An arginine juts from a helix in the middle of this binding site, offering both a positive charge and a long stalk to pack against. It belongs to the target, an anti-sigma factor antagonist from Geodermatophilaceae.

The target's sequence is: MLFAVARGAVNGLPVLRVRGELDLSTVPLLAAYVDDALAPGPRSLVIDLTDTAFLDSSGARHLVHTAKRAAEAGTALQVVCPRGNVPVRLIIDLLELQRLVPVVESATLTDGEVGS

The starting design, an 88-residue minibinder, is: SREELERMIEEVARDPNPSLEAILKLLRVALEYEDPDLWEDFLDAKLYLSARLGEDGETVIVTAEFYFDDGTVVRRVYEVPRSYAERR

Computed backbone of the complex, before any changes:
Amino acid sequence: MLFAVARGAVNGLPVLRVRGELDLSTVPLLAAYVDDALAPGPRSLVIDLTDTAFLDSSGARHLVHTAKRAAEAGTALQVVCPRGNVPVRLIIDLLELQRLVPVVESATLTDGEVGS
Amino acid sequence: SREELERMIEEVARDPNPSLEAILKLLRVALEYEDPDLWEDFLDAKLYLSARLGEDGETVIVTAEFYFDDGTVVRRVYEVPRSYAERR
């Protein structure tokens, strides 16, 4: 499965869109993109899993570590995962990841009343 | 407690057919002590979880692997309905 991270922005704030499989073998590549995104000191960062094909517990653990590192640098990290990305959403729900990192259904719906 | 979690891991490891709910209880215990380091240590050393959508698009295949100090790895596979993920 081809792993890729695409850089983007929403309202001028950085978004990293993850495609393919986020697991122990690919987390170092995502970490490099996160380091680049954090360097200017943004107030927030989104990791968008909308098109992510697979997430396992190793990848989820990495997201928590990344959120902690970002917060220490003054950046609020948020994960986007819509309900329609069923297997990735299931891992998030089973691990109760939302108790450790903010998880939302869409970055463009940040002021809407969507559960989380 | 950590001792409670370690005992529960041993019970799941000895069960030839543990339920997915038994595995999730382990994660919940780690979270209830408000010690995210315990959650992370557990997922680093003891338990691996993954999920993929089944061929019919209506089931999710959950894989759990348990890692033991003697190098043994026990793998279990569960089928759950798609709606299981949608209840939260």

All structures here are computed models, so every effect on binding is a prediction rather than a measurement.

At the start, that arginine, target Arg61, meets binder Trp39, Glu40 and Asp44. The binder's first strand runs past target Phe54, Asp56 and Ser57, while its second helix covers target Leu94 and Leu95. Each round mutates the current lead, meaning the best binder so far.

Q: In round 1, what do Leu43→Phe and Ala51→Trp do?

A: Together they are expected to reduce affinity. Binder residue 43 leaves target Ser57 and Leu95 for Arg61. Residue 51 trades target Ile91 for Phe54, Pro87 and a hydrogen bond to the Leu55 backbone. The binder shifts, perhaps to accommodate the larger rings, though neither can be blamed alone.

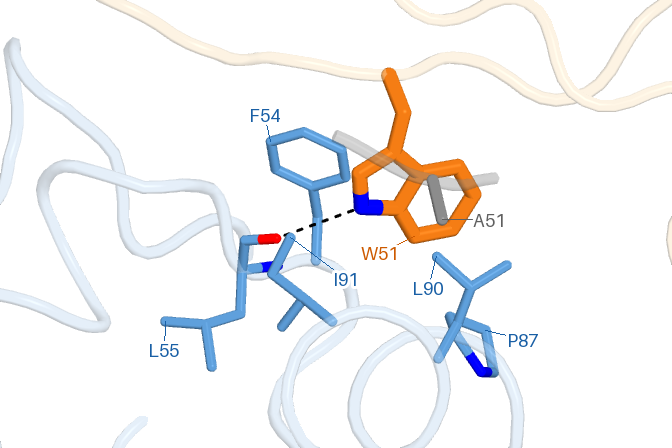
Ala51→Trp is shown with the old side chain gray, the new one orange, and target residues including Phe54, Pro87 and Ile91 blue. The close-ups each come from a single predicted structure, whose polar contacts are dashed; only those that persist from model to model count as bonds in the text.

Q: How does Ala85→Leu fare in round 2?

A: It is predicted to be tolerated. The longer side chain keeps target Leu90 and adds Leu94, but contacts with target Leu95 and Ile91 disappear elsewhere, possibly cancelling the benefit. Neutral mutations like this are not carried forward.

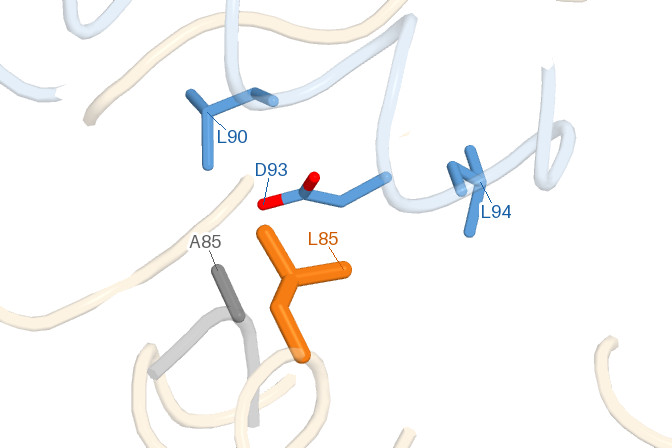
Ala85→Leu appears by target Leu90, Asp93 and Leu94, with the old binder overlaid on the new pose.

Q: What comes of Arg52→Tyr with Leu53→Asp in round 3?

A: Predicted affinity holds steady. Binder residue 52 gives up its salt bridge to target Glu21 and its packing against Phe54, while residue 53 stays on target Pro87. That bridge seems dispensable.

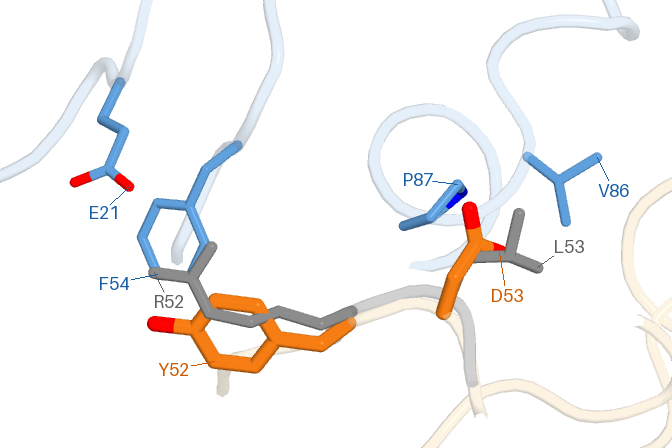
Arg52→Tyr and Leu53→Asp are shown with target Glu21, Phe54 and Pro87.

Q: What does Tyr48→Arg do in round 4?

A: It is expected to enhance affinity, and this design becomes the current lead. The tyrosine hydrogen-bonds to target Asp56, whereas the arginine forms a salt bridge, probably a better match for the negative charge. The binder also resettles, bringing its Arg28 into a hydrogen bond with the backbone of target Leu94.

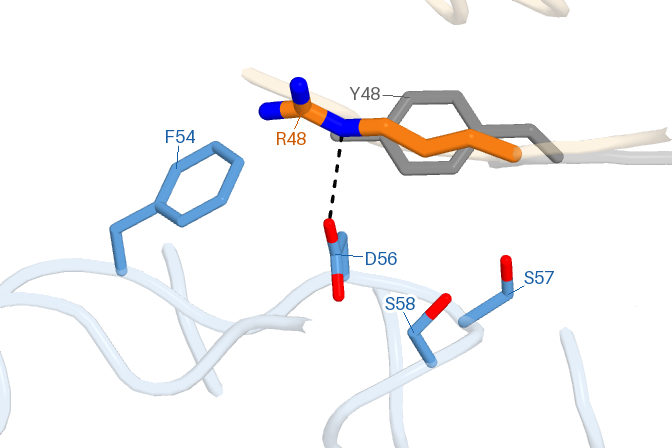
Tyr48→Arg is shown with target Phe54, Asp56, Ser57 and Ser58.

Q: Round 5 pairs Leu24→Trp with Leu47→His. What follows?

A: The result is a large predicted loss. Binder residue 24 still rests on target Leu94, and residue 47 still only grazes target Ser57. However, the pose moves, and binder Arg28 loses its hold on target Leu94 and Leu95. Tryptophan's bulk may be responsible, but the histidine could also contribute.

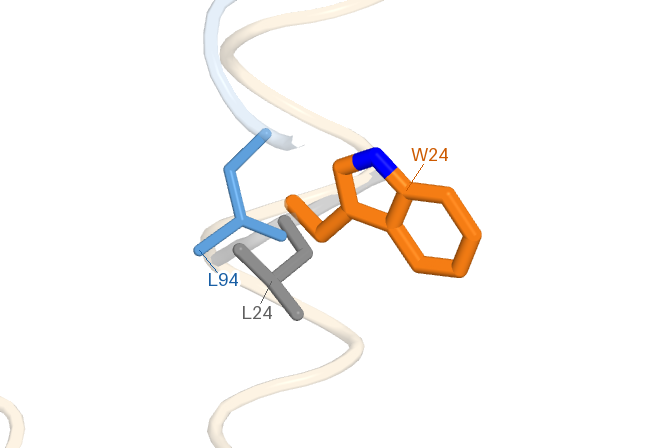
Leu24→Trp appears by target Leu94, with the old binder overlaid on the new pose.

Q: What about Leu27→Phe in round 6?

A: Little change in affinity is expected. The leucine touches target Ser57 and Leu95, and the ring keeps only Ser57. New packing by binder Leu31 and Leu49 may compensate.

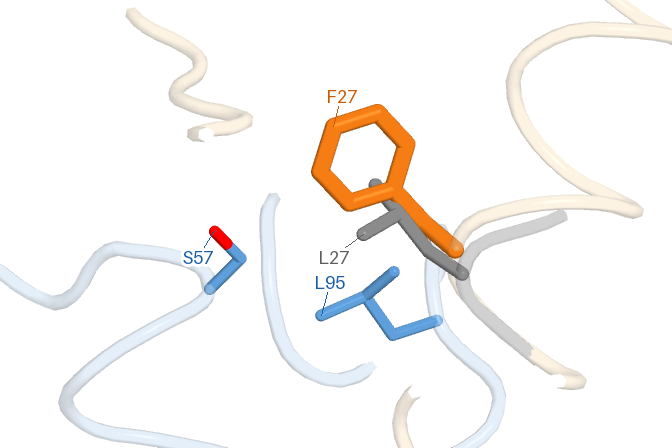
Leu27→Phe is shown with target Ser57 and Leu95.

Q: How does Leu43→Ile do in round 7?

A: It is predicted to be neutral. In the current lead, binder Leu43 has no consistent partner, and the equally hydrophobic isoleucine merely brushes target Arg61.

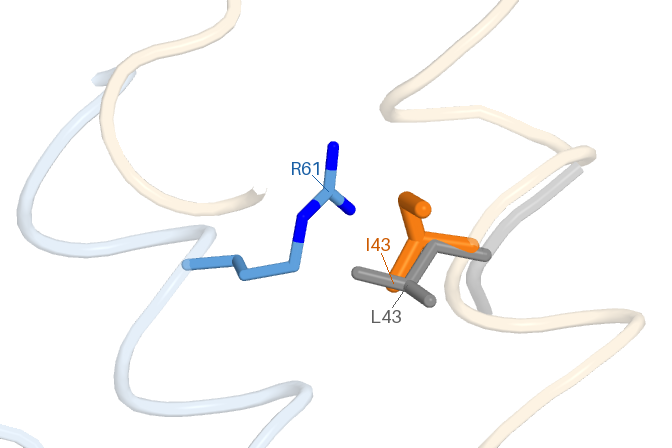
Leu43→Ile appears beside target Arg61.

Q: Round 8 combines Ile9→Met with Leu27→Phe. What happens?

A: Computed affinity is about the same. Binder residue 9 stays off the interface, and Phe27 again keeps target Ser57 while losing Leu95.

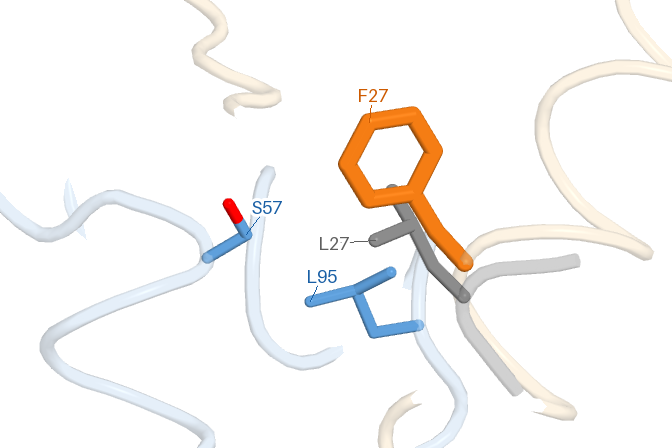
Leu27→Phe is drawn alongside target Ser57 and Leu95.

Q: What do Arg48→Phe and Ser50→Gly bring in round 9?

A: The pair is predicted to be damaging. Phenylalanine lies against target Asp56 but cannot form the salt bridge, while glycine only skims target Phe54, where the serine packs. The pose also shifts. Losing the charge pair is a likely cause, given round 4, though glycine may also loosen the strand.

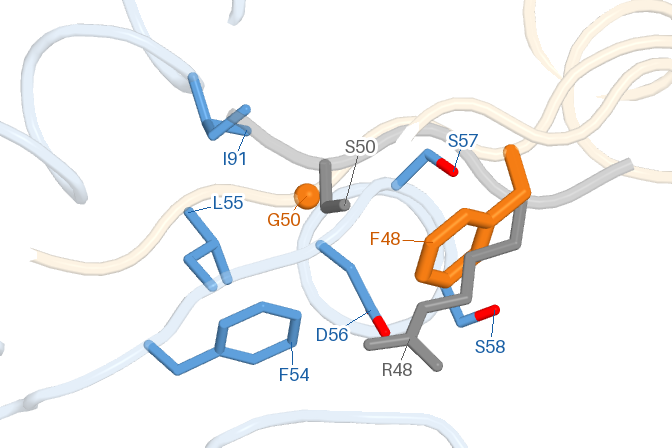
Arg48→Phe and Ser50→Gly are shown with target residues including Phe54, Asp56 and Ile91.

Q: What results from Tyr67→Arg with Arg82→Tyr in round 10?

A: Neither gain nor loss is predicted. Binder residue 67 has no stable target contact in either form, and residue 82 swaps one hydrophobic neighbour, target Val86, for another, Leu90.

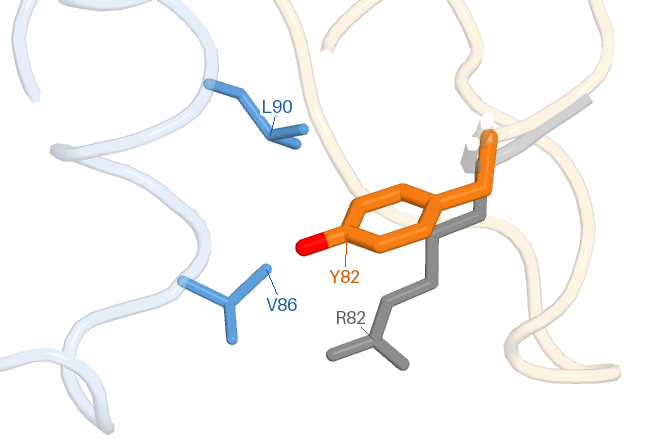
Arg82→Tyr appears with target Val86 and Leu90.

Q: What is the effect of Ser1→Gly in round 11?

A: It is predicted to be tolerated. Neither residue engages the target from this end of the binder.

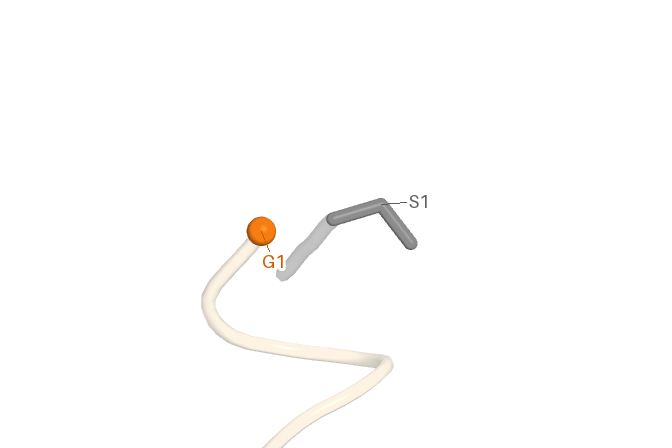
Ser1→Gly is shown with no target residue close enough to draw.

Q: How do Leu24→Val and Ser50→Glu fare in round 12?

A: Expected affinity stays level. The smaller valine still reaches target Leu94, and the glutamate touches target Asp56 as well as Phe54. The binder moves and its Arg28 loses the same contacts as in round 5, so their absence alone seems insufficient to explain that result.

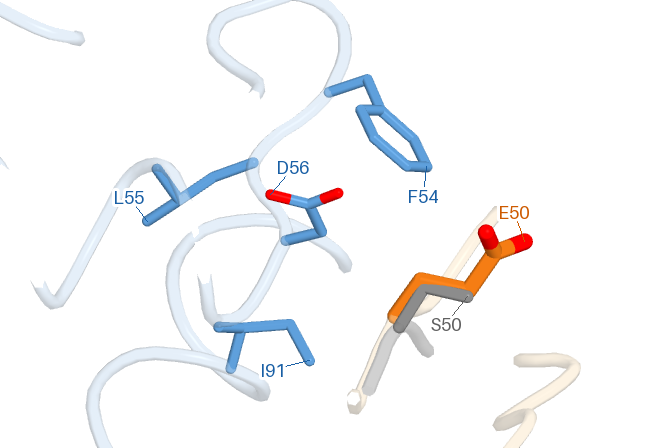
Ser50→Glu is shown with target Phe54, Leu55, Asp56 and Ile91.

Q: And Ser50→Val in round 13?

A: The prediction is essentially unchanged. Valine sits against target Phe54 just as serine does, suggesting that the hydroxyl is not needed.

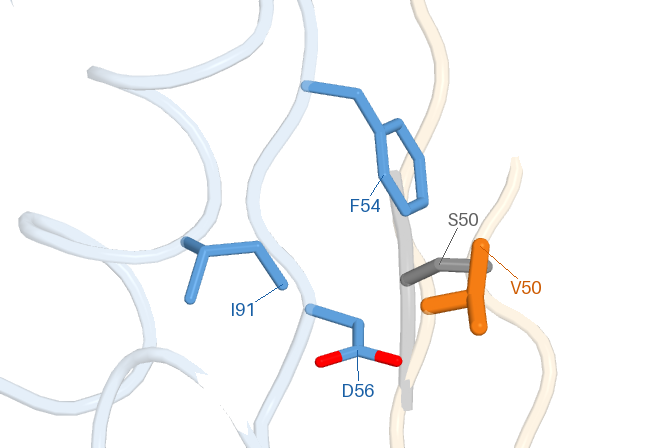
Ser50→Val appears with target Phe54, Asp56 and Ile91.

Q: What does Leu24→Met do in round 14?

A: It is expected to reduce affinity. Methionine keeps the contact with target Leu94, but the binder shifts and its Arg28 loses the backbone hydrogen bond. Considering the valine and tryptophan rounds too, this position may prefer a compact, branched side chain.

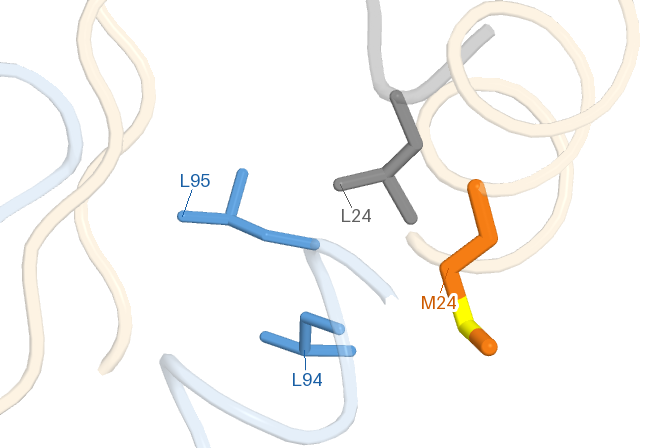
Leu24→Met is shown with target Leu94 and Leu95.

Q: What follows from Glu40→Asp in round 15?

A: The shorter acid is predicted to be tolerated. It preserves the charge, and packing against target Arg61 gives way to a hydrogen bond from the binder's backbone to that same arginine.

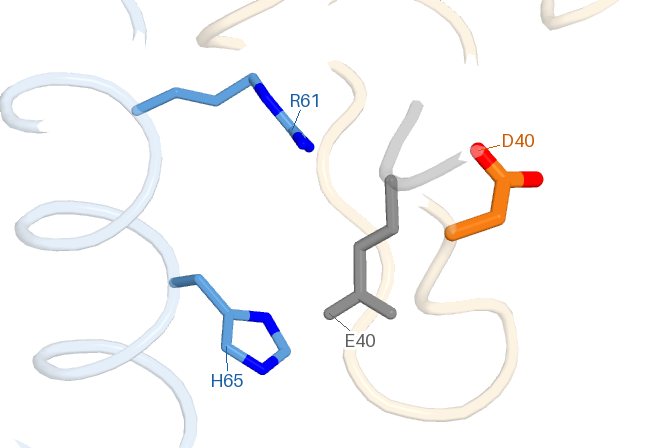
Glu40→Asp appears with target Arg61 and His65.

Q: Round 16 combines Leu27→Phe with Arg82→Tyr. What happens?

A: The pair is predicted to be advantageous, and both join Arg48 in the current lead. This time Phe27 retains both target Ser57 and Leu95, while Tyr82 keeps target Val86 and adds Leu90, plausibly because rings suit these largely hydrophobic patches. Binder Glu34 also gains a salt bridge to target Arg61. Earlier rounds containing just one of these mutations are neutral, so the benefit seems to depend on the combination.

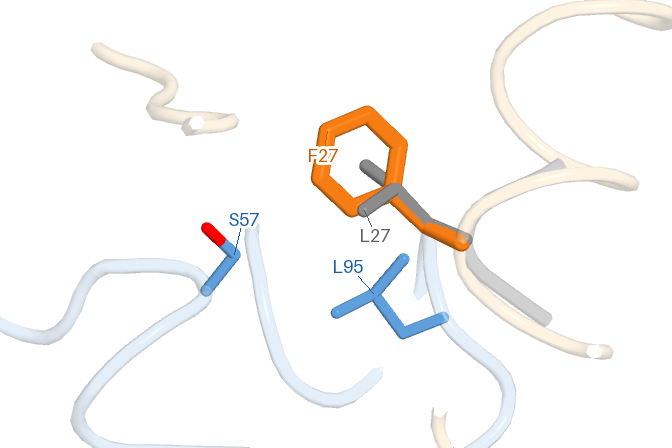
Leu27→Phe is shown beside target Ser57 and Leu95.

Q: What do Ser1→Gly and Ser50→Val do in round 17?

A: Modelled affinity is much the same. Binder residue 1 remains uninvolved, and residue 50 stays on target Phe54. Binder Glu34 loses its salt bridge without evident cost, so that bridge probably does not explain round 16.

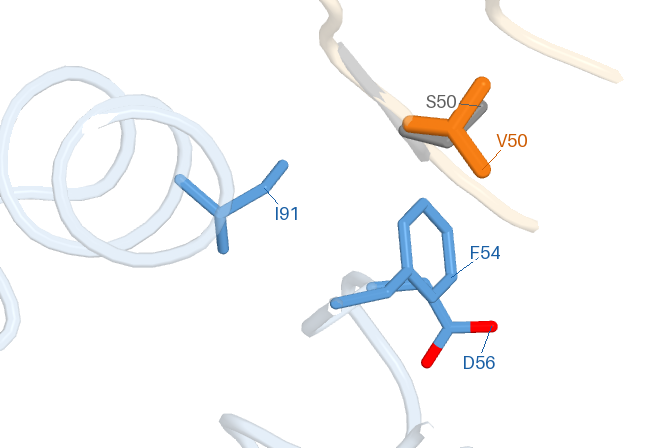
Ser50→Val is drawn with target Phe54, Asp56 and Ile91.

Q: How about Ser1→Gly with Phe42→Tyr in round 18?

A: They are predicted to be neutral together. Neither binder position holds a lasting contact with the target, before or after.

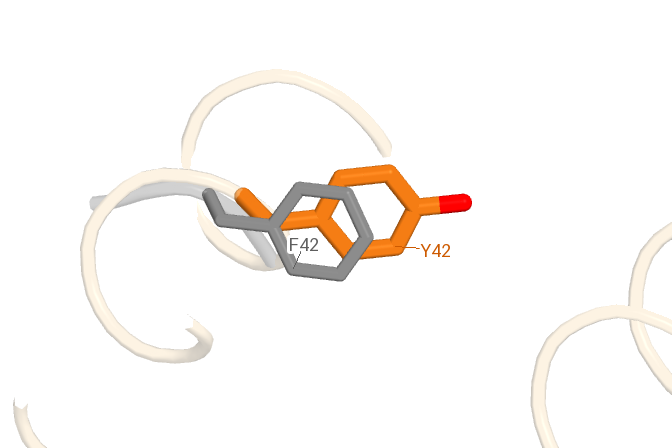
Phe42→Tyr is shown with no target residue near enough to draw.

Q: What does Ile9→Met do in round 19?

A: It brings a predicted loss. Neither side chain engages the target, and the same mutation is tolerated in round 8, in a different background. Binder Glu34 loses its bridge to target Arg61, but that also happens in neutral rounds. The contacts do not explain this result.

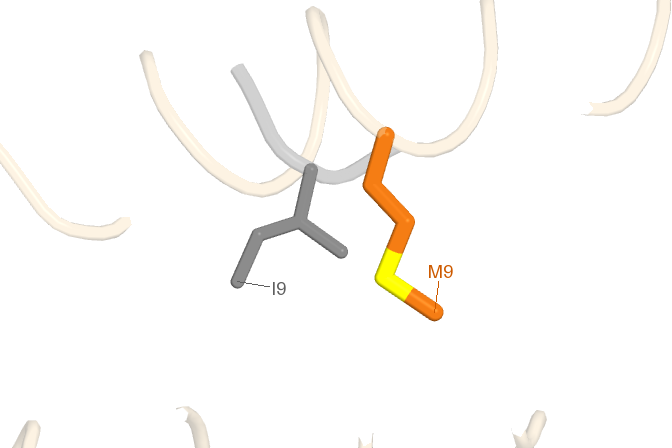
Ile9→Met appears with no target residue close enough to draw.

The best design is the one from round 16, carrying Leu27→Phe, Tyr48→Arg and Arg82→Tyr. It is predicted to bind better than the start, and its interface is modelled with confidence.

Its sequence is: SREELERMIEEVARDPNPSLEAILKLFRVALEYEDPDLWEDFLDAKLRLSARLGEDGETVIVTAEFYFDDGTVVRRVYEVPYSYAERR

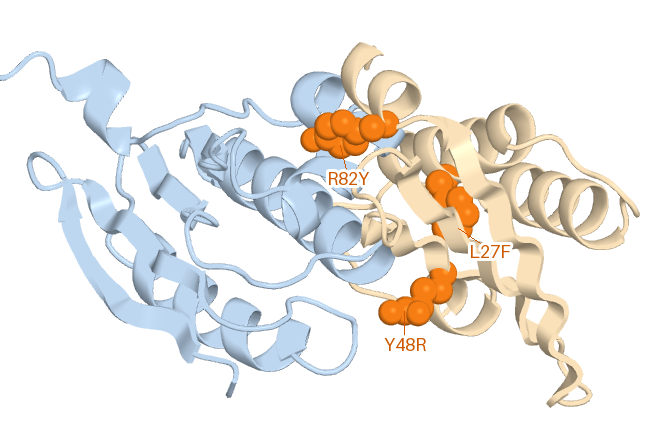
The final complex shows the target in pale blue and the binder in pale orange, with side chains that differ from the start as orange spheres.

For this target, the predictions most clearly favor arginine at binder position 48, where it pairs with target Asp56. Next door, the backbone of binder Leu49 hydrogen-bonds to target Ser57, while position 50 accepts serine, valine or glutamate against target Phe54. Binder Trp39 and Asp44 engage target Arg61 in both the starting and final models, though no round tests them.

The predictions also favor hydrophobic cover for target Val86, Leu90, Leu94 and Leu95: phenylalanine at binder position 27 together with tyrosine at 82, and a compact leucine or valine at 24. They argue against methionine at 24 and, in the final design, at 9. They also disfavor three binder pairs whose members are not tested separately: Phe43 with Trp51, Phe48 with Gly50, and above all Trp24 with His47.